# Substitutions in a minibinder against a cupin domain-containing protein

The target is a cupin domain-containing protein from *Acidaminococcus*.

Target sequence: MKAVHTPFSIVKENAYVPGCTVSQQLLMGPSAAFHAFSLAPRTDISPETYAYPKLLTVLDGAMTVQAGRTAFFLSQGNSLIVPLGVAFGVHTEGGAIYTELSTKEDLIMNLEAGQLFVFKDLVPTEARKIVNRDVVSSPHMKLALMGFGEGTGLTEHAAPGKALVMALEGKAVITYEGTDHLISAGESFVFDKGGRHAVTAQGPFKMALLLVLD

Starting binder sequence: MIEFDIEVYDPEIGETFDIEVELDLDDDGDVVGIRIIIFGRRHSRLFIIRVERDGDEYIVSISRFDDFDDDDDDSRYLRRVAVTRDGEIRDLPL

A model of the two together, with the target as the first chain:
Amino acid sequence: MKAVHTPFSIVKENAYVPGCTVSQQLLMGPSAAFHAFSLAPRTDISPETYAYPKLLTVLDGAMTVQAGRTAFFLSQGNSLIVPLGVAFGVHTEGGAIYTELSTKEDLIMNLEAGQLFVFKDLVPTEARKIVNRDVVSSPHMKLALMGFGEGTGLTEHAAPGKALVMALEGKAVITYEGTDHLISAGESFVFDKGGRHAVTAQGPFKMALLLVLD
Amino acid sequence: MIEFDIEVYDPEIGETFDIEVELDLDDDGDVVGIRIIIFGRRHSRLFIIRVERDGDEYIVSISRFDDFDDDDDDSRYLRRVAVTRDGEIRDLPL
Repeated sequence: MKAVHTPFSIVKENAYVPGCTVSQQLLMGPSAAFHAFSLAPRTDISPETYAYPKLLTVLDGAMTVQAGRTAFFLSQGNSLIVPLGVAFGVHTEGGAIYTELSTKEDLIMNLEAGQLFVFKDLVPTEARKIVNRDVVSSPHMKLALMGFGEGTGLTEHAAPGKALVMALEGKAVITYEGTDHLISAGESFVFDKGGRHAVTAQGPFKMALLLVLD
Repeated sequence: MIEFDIEVYDPEIGETFDIEVELDLDDDGDVVGIRIIIFGRRHSRLFIIRVERDGDEYIVSISRFDDFDDDDDDSRYLRRVAVTRDGEIRDLPL
């Protein structure tokens, strides 16, 4: 949680605190909540059952997600949609920093609960094109994966709601309210509602966009 | 940044949690980040924080995350406080 409108690293902002679990509220909306969690070595989060889907993504370290009788081992870059109807918890031996998206919305992309995947592999980059693939799209939120061919970009426009850009691969320049910022894989950037922005790929670039709408 | 410690009772678990809340502020004094720190690896996603600015104070409402709908405020909020820039707190009605 750094100054708004500068690139930041979720991993660097959520350094382990010995013996503790840490959470960061990254983006909140009426139908979605997005958090980072930092679990110090040999800590855990107790099992609970949730009414809504949880999408977990490991950014650093490794962890085990225990969902009912099934254990899922996640390392950096792995994502998992946790099966509904069972209690799940998380534990780590060496520490883990991960994000959790909770949403009331249906997933558009054919992703199955209980199967590990890697977000950046779900969208390609293609020469002279921008590829957009929606994971969730509803009146209250959007989660999209975008692949930018070299030299492509999004021209300046206003954000329709508060948004979080997460660079997955490569580099781009984000122009926000007239100021240029270089963003690289592993960094994130916040747009306020109405914030004017452009994105210009510097080589092939992939990002996730999480947008919440009132 | 505003830092403060607060106790939160969770009736679903029957336990009281001592948590540290950190509010990151931008240059205008608006909250741009919220962190919750729980010692002893206790489950932090039991709590979600909403913050509203009221003049020189910040109204902090703490609830369990699994309640997206706000149909019954007293079942959603576990605690509400007003917080000064110096981290001093006073309780508010739920």

All structures and binding effects here are predictions, not measurements, and may be mistaken.

## The pairing strand and its neighbors

The first variant of the binder, p.Ile36Thr/p.Ile38Ser/p.Arg45Lys/p.Phe47Leu, leaves predicted binding about the same. Positions 36 and 38, on the binder's third strand, pair with target Ser23 and Thr21 through backbone hydrogen bonds, which survive the new side chains. Binder Lys45 loses arginine's packing against target Phe88 but keeps the salt bridge to target Glu100. The starting design remains the parent sequence, which changes only after a predicted gain.

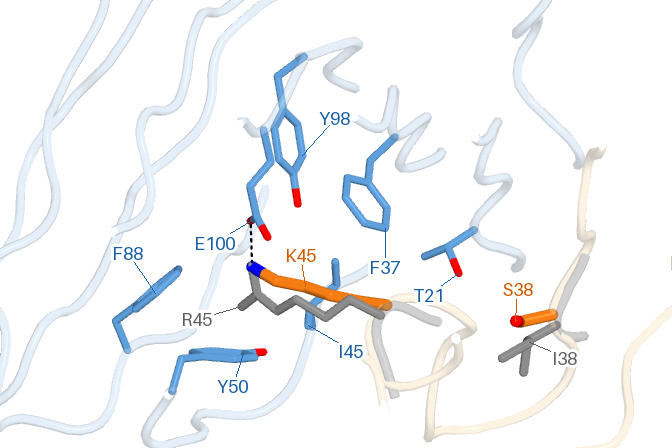
Substitutions p.Arg45Lys/p.Ile38Ser near target Thr21, Phe88 and Glu100, with old side chains gray, new ones orange and target residues blue. In every panel, a dashed line is a polar contact in that particular model; the text follows the consensus of the predictions, so the two can differ.

The variant p.Val32Glu/p.Ile36Glu is computed to be strongly unfavorable. In the parent sequence, Val32 rests against target Val4 and Ile36 pairs with target Ser23. Two carboxylates may be costly to shield from water here, but the variant yields no reliable complex to inspect.

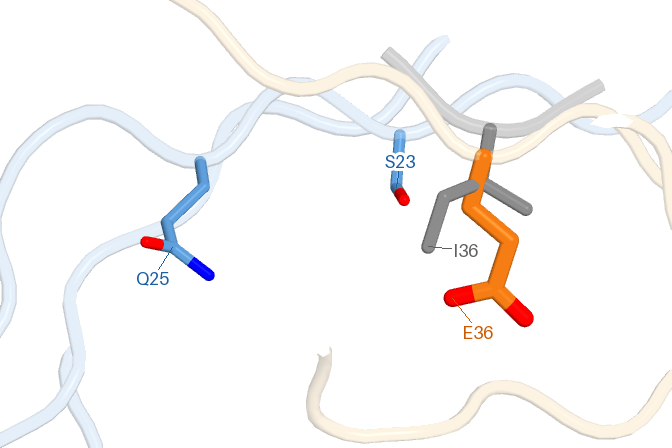
Substitution p.Ile36Glu beside target Ser23 and Gln25.

With p.Val32Glu/p.Phe39Lys, predicted binding is essentially unchanged. Packing against target Val4 and Cys20 gives way to glancing contacts, so neither seems essential. Since Glu32 is tolerated here, Glu36 is the likelier cause of the previous loss.

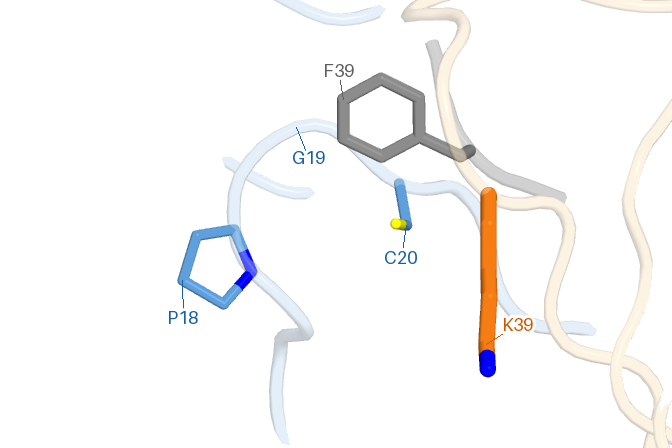
Substitution p.Phe39Lys near target Pro18, Gly19 and Cys20.

Predicted binding is weaker for p.Ile34Val/p.Ile36Glu. Valine reproduces isoleucine's contacts with target Gln25, and glutamate keeps the backbone bond to target Ser23. The contacts do not explain the loss, though a negative charge at binder position 36 is again suspect.

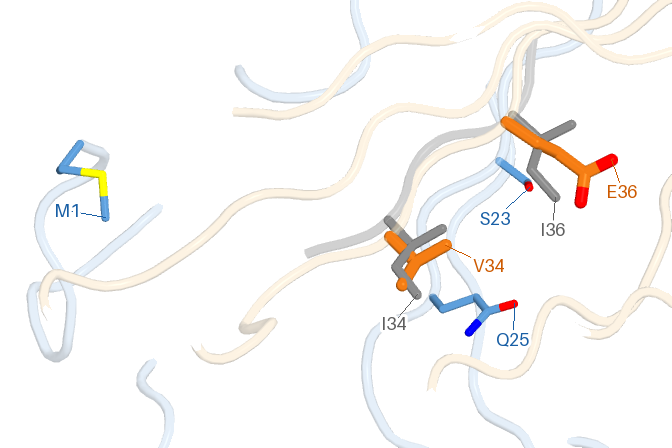
Substitutions p.Ile34Val/p.Ile36Glu with target Met1, Ser23 and Gln25.

The combination p.Ile36Gln/p.Ile38Pro/p.Arg41Gly/p.Arg42Phe gives a predicted loss, and its placement on the target is uncertain. Proline lacks an amide hydrogen and could disturb pairing with target Thr21, while glycine removes the side chain that lies against target Thr43. No single cause is isolated.

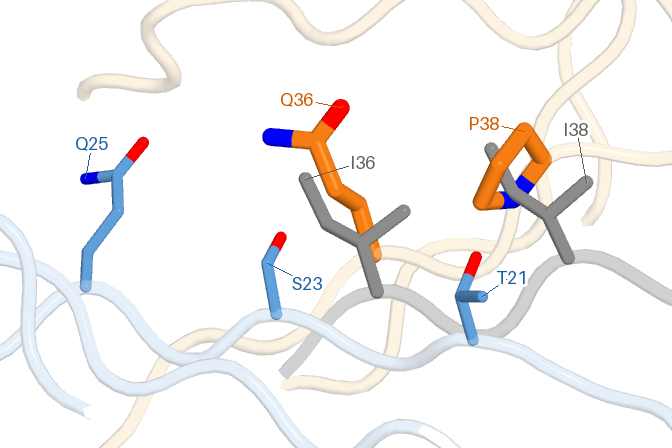
Substitutions p.Ile36Gln/p.Ile38Pro alongside target Thr21, Ser23 and Gln25.

The pair p.Phe39Leu/p.Ile48Leu is computed to be roughly neutral. Binder Leu39 covers target Cys20 as phenylalanine does, suggesting that the ring is dispensable. On the binder's fourth strand, Leu48 only grazes target Met28, where isoleucine packs.

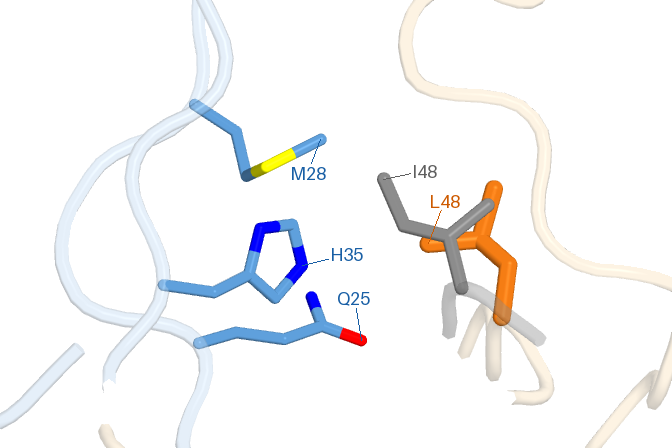
Substitution p.Ile48Leu near target Gln25, Met28 and His35.

For p.Gly33Glu/p.Arg41Tyr/p.Arg45Leu/p.Ile48Tyr, predicted binding is much weaker, and no dependable pose emerges. Leucine cannot replace the salt bridge from binder Arg45 to target Glu100 or its hydrogen bond to target Tyr50. Added bulk at binder positions 33 and 48 could equally contribute.

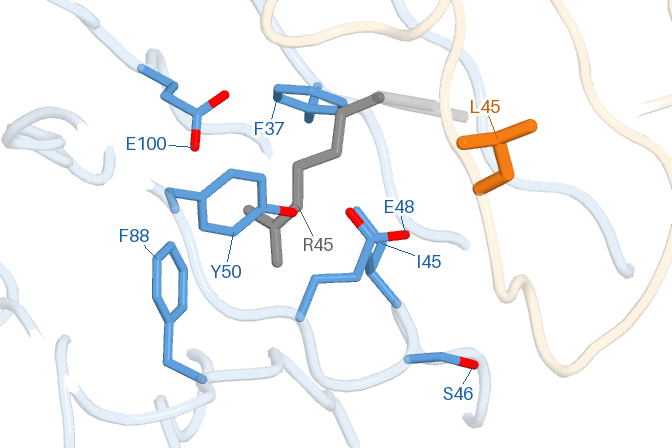
Substitution p.Arg45Leu, laid onto the parent pose, among target Phe37, Tyr50, Phe88 and Glu100.

## The loop at position 68 and the strand contacts

The variant p.Arg42Lys/p.Phe68Trp brings a predicted gain and becomes the parent sequence. Binder residue 68 sits in a loop, against target Ser31, Ala32, Ala33, Tyr52, Ser102 and Lys104. The larger indole keeps these contacts and reaches target Thr103, and a hydrogen bond to target Ser102 appears. Lys42 loses arginine's faint contact with target Ser46, so tryptophan is the more plausible contributor, although the two are not tested separately.

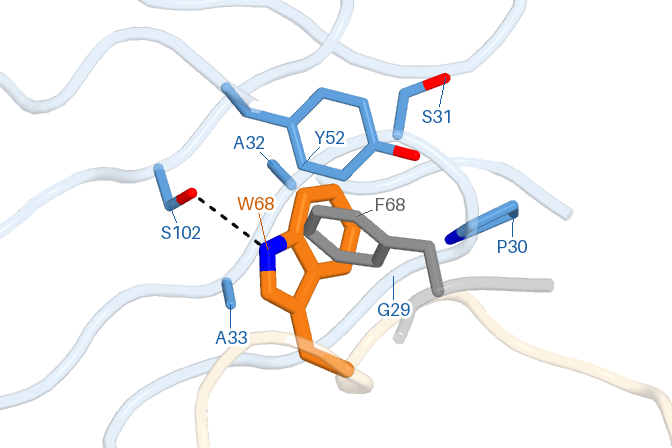
Substitution p.Phe68Trp near target Ser31, Tyr52 and Ser102, with the old binder laid onto the new pose.

Introducing p.Asp26Leu/p.Ile36Ser/p.Phe47Glu/p.Ile49Gln causes a large predicted loss. Glu47 gains a hydrogen bond to target His35, but position 49 loses its backbone bond to target Gln25. Replacing three hydrophobic strand residues with polar ones may also loosen the binder's own sheet.

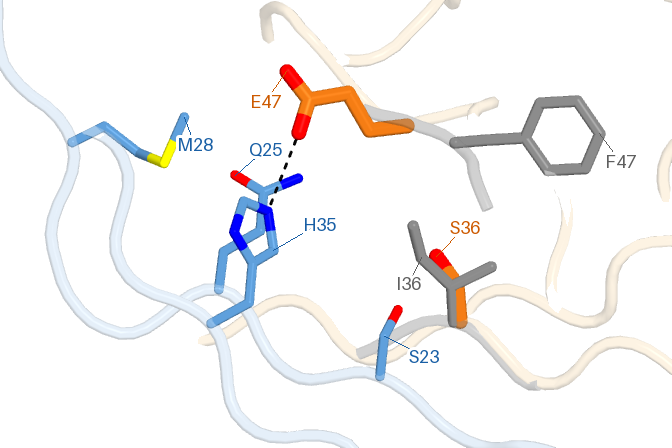
Substitutions p.Ile36Ser/p.Phe47Glu with target Ser23, Gln25, Met28 and His35.

The set p.Val32Leu/p.Ile34Asn/p.Arg35Gln/p.Ile38Thr is computed to be highly unfavorable. All four lie on the pairing strand, where Ile34 and Arg35 normally lean on target Gln25 and Gln24. Asparagine suits strands less well than isoleucine, but without a trustworthy model of this complex the cause stays open.

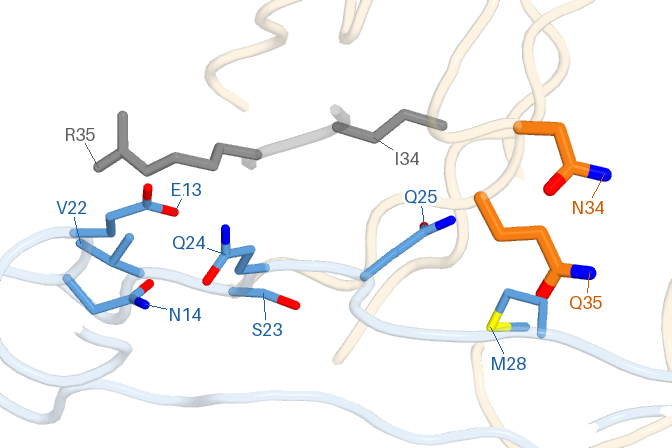
Substitutions p.Arg35Gln/p.Ile34Asn, laid onto the parent pose, near target Glu13, Gln24 and Gln25.

Predicted binding is stronger with p.Ile38Asn/p.Ile49Ala, and both substitutions are carried forward. Their backbone bonds to target Thr21 and Gln25 persist, so neither bond requires isoleucine. Elsewhere, binder Val32 gains packing against target Lys2, while binder Trp68 loses its hydrogen bond to target Ser102. These shifts offer no clear reason for the gain.

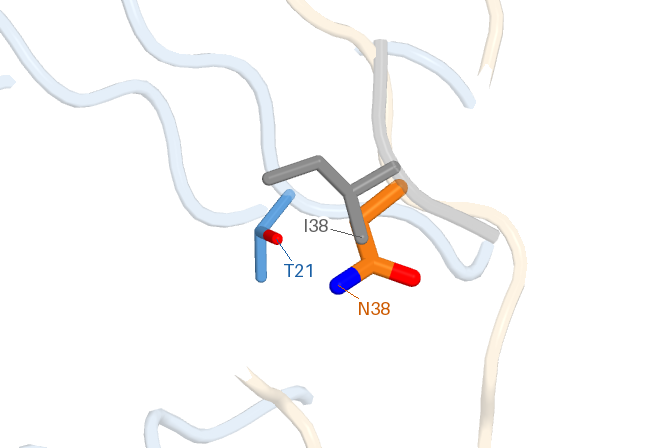
Substitution p.Ile38Asn opposite target Thr21.

With p.Ile34Ser/p.Arg35His/p.Phe39Tyr/p.Trp68Asn, the predicted loss is large. Asn68 merely brushes target Lys104, giving up the broad surface that tryptophan covers. Ser34 still pairs with target Gln25 but no longer packs against it. Either loss of packing could matter, and a new hydrogen bond from binder His35 to the backbone of target Glu13 does not compensate.

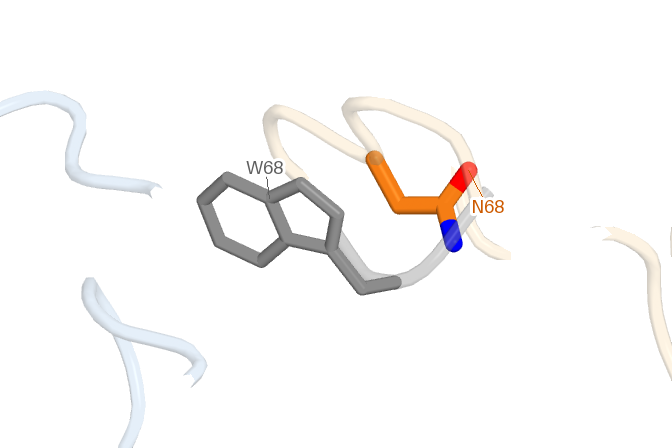
Substitution p.Trp68Asn, with the old binder laid onto the new pose and no target residue near enough to draw.

The variant p.Ile48Leu/p.Ala49Leu makes little difference to predicted binding and is not retained. Leu48 turns marginal contacts into packing against target Gln25 and Met28, and Leu49 keeps the backbone bond to target Gln25. The binder's second strand loses contacts with target Lys2, which may offset the added packing.

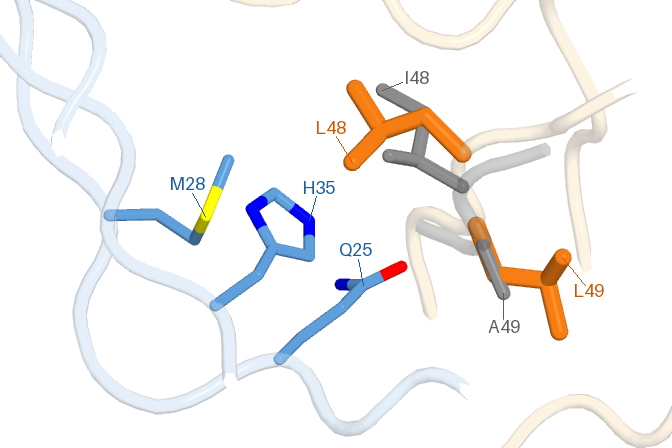
Substitutions p.Ile48Leu/p.Ala49Leu beside target Gln25, Met28 and His35.

## The loops around positions 65 and 40

The pair p.Leu25Met/p.Phe65His is computed to be favorable and enters the parent sequence. Histidine keeps a ring against target His35 and Phe37 and adds a hydrogen bond to target Glu100, which a phenylalanine side chain cannot make. That chemistry plausibly suits a patch both aromatic and charged. Met25 loses leucine's backbone bond to target Lys2, and its separate effect is unknown.

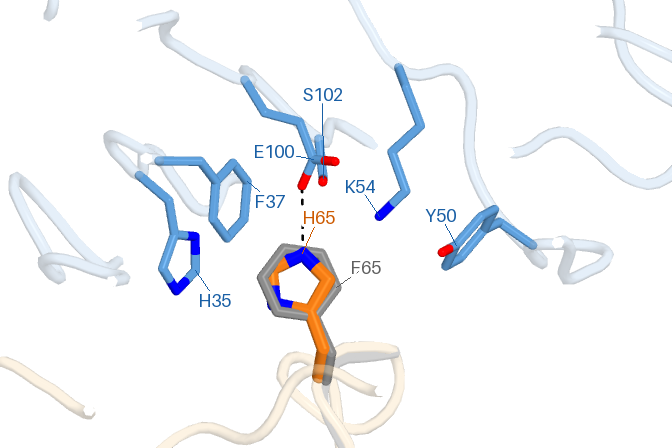
Substitution p.Phe65His among target His35, Phe37 and Glu100.

For p.His65Leu/p.Trp68Phe, predicted binding is far weaker. Leu65 still meets target His35 but loses both the packing against target Phe37 and the bond to target Glu100. Phe68 occupies much the same site as tryptophan with a smaller ring.

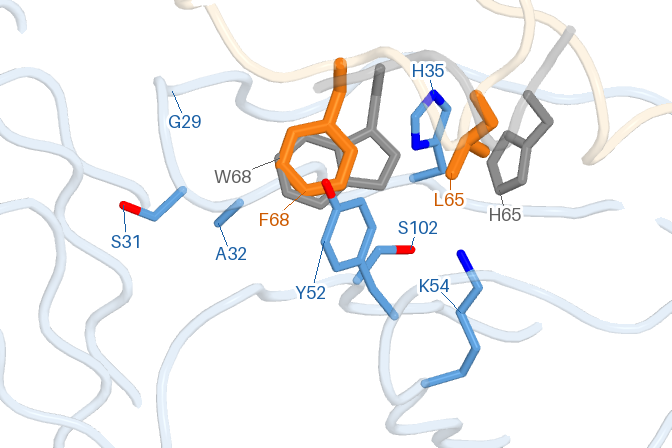
Substitutions p.Trp68Phe/p.His65Leu near target Ser31, His35, Tyr52 and Ser102.

The variant p.Ile48His/p.Trp68Phe gives a predicted loss. His48 adds a hydrogen bond to target Gln25 and Phe68 retains tryptophan's neighbors, so the contacts alone do not account for it. Both returns to Phe68 fare worse, consistent with a preference for tryptophan. The larger loss alongside Leu65 suggests that binder His65 also matters.

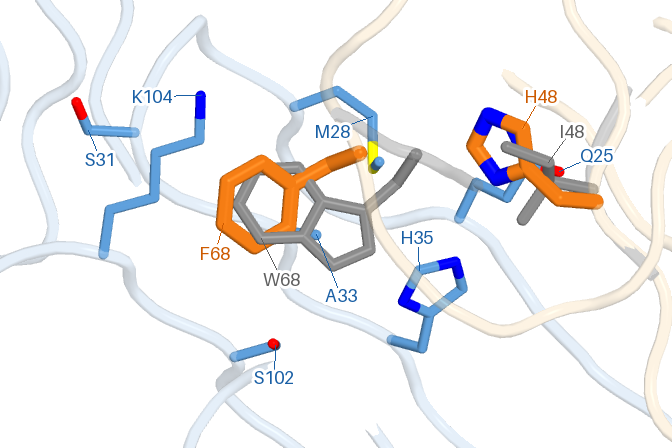
Substitutions p.Trp68Phe/p.Ile48His with target Gln25, Met28, Ser31 and Ser102.

The combination p.Ile36Met/p.Asn38Gln/p.Phe39Pro/p.Gly40Gln yields a predicted gain and is adopted. Where glycine has no stable contact, binder Gln40 pairs with the backbone of target Gly19, lies against target Thr43 and hydrogen-bonds to both the backbone and side chain of target Asp44. Met36 and Gln38 preserve the strand pairing. Pro39 has only light contact with target Cys20, where phenylalanine packs, but may help shape the adjoining loop. The gain belongs to the four together.

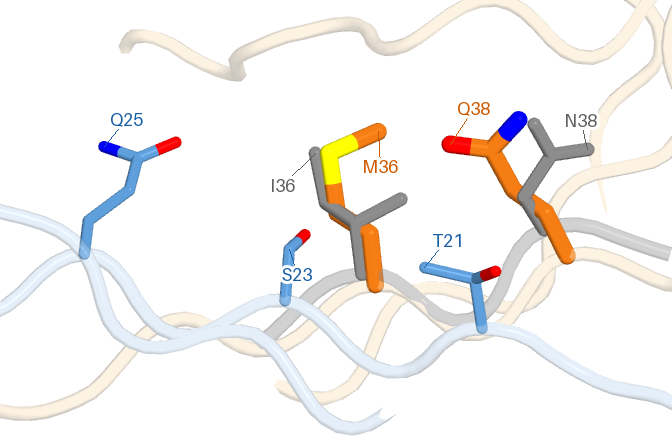
Substitutions p.Ile36Met/p.Asn38Gln along target Thr21, Ser23 and Gln25.

## The assembled interface

This last variant is the best overall, with a confidently modelled interface and predicted binding much stronger than that of the starting design. It carries p.Leu25Met/p.Ile36Met/p.Ile38Gln/p.Phe39Pro/p.Gly40Gln/p.Arg42Lys/p.Ile49Ala/p.Phe65His/p.Phe68Trp.

Final binder sequence: MIEFDIEVYDPEIGETFDIEVELDMDDDGDVVGIRMIQPQRKHSRLFIARVERDGDEYIVSISRHDDWDDDDDDSRYLRRVAVTRDGEIRDLPL

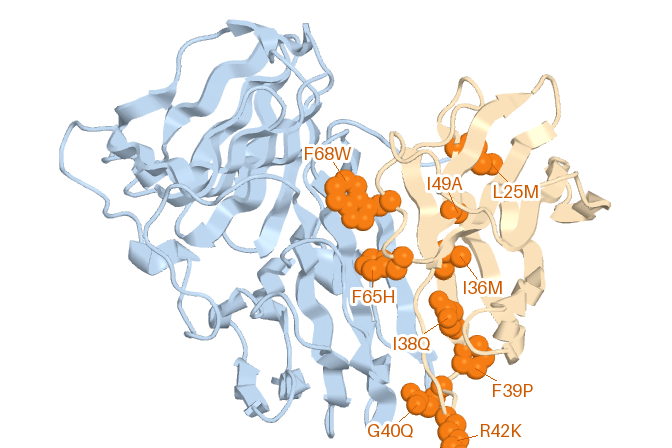
The final complex, with the target pale blue, the binder pale orange and side chains that differ from the start as orange spheres.

The predictions favor a binder strand whose positions 34, 36 and 38 pair by backbone with target Gln25, Ser23 and Thr21. Isoleucine suits 34, isoleucine or methionine suits 36 (with threonine tolerated), and 38 accepts a polar amide. In the binder's loops, they favor glutamine at 40 to reach target Asp44, a hydrogen-bonding ring such as histidine at 65 facing target Glu100, and tryptophan at 68 against target Ala32, Ala33 and Tyr52. Arginine or lysine at 45 can pair with a nearby target glutamate, Glu100 at the start and Glu48 in the final design. Binder positions 32 and 39 are comparatively permissive.

The predictions disfavor glutamate at 36, leucine at 65 and smaller side chains at 68. They also caution against small polar residues at 34, proline at 38 and making several hydrophobic strand residues polar at once. Each of these preferences is inferred from substitutions made in combination.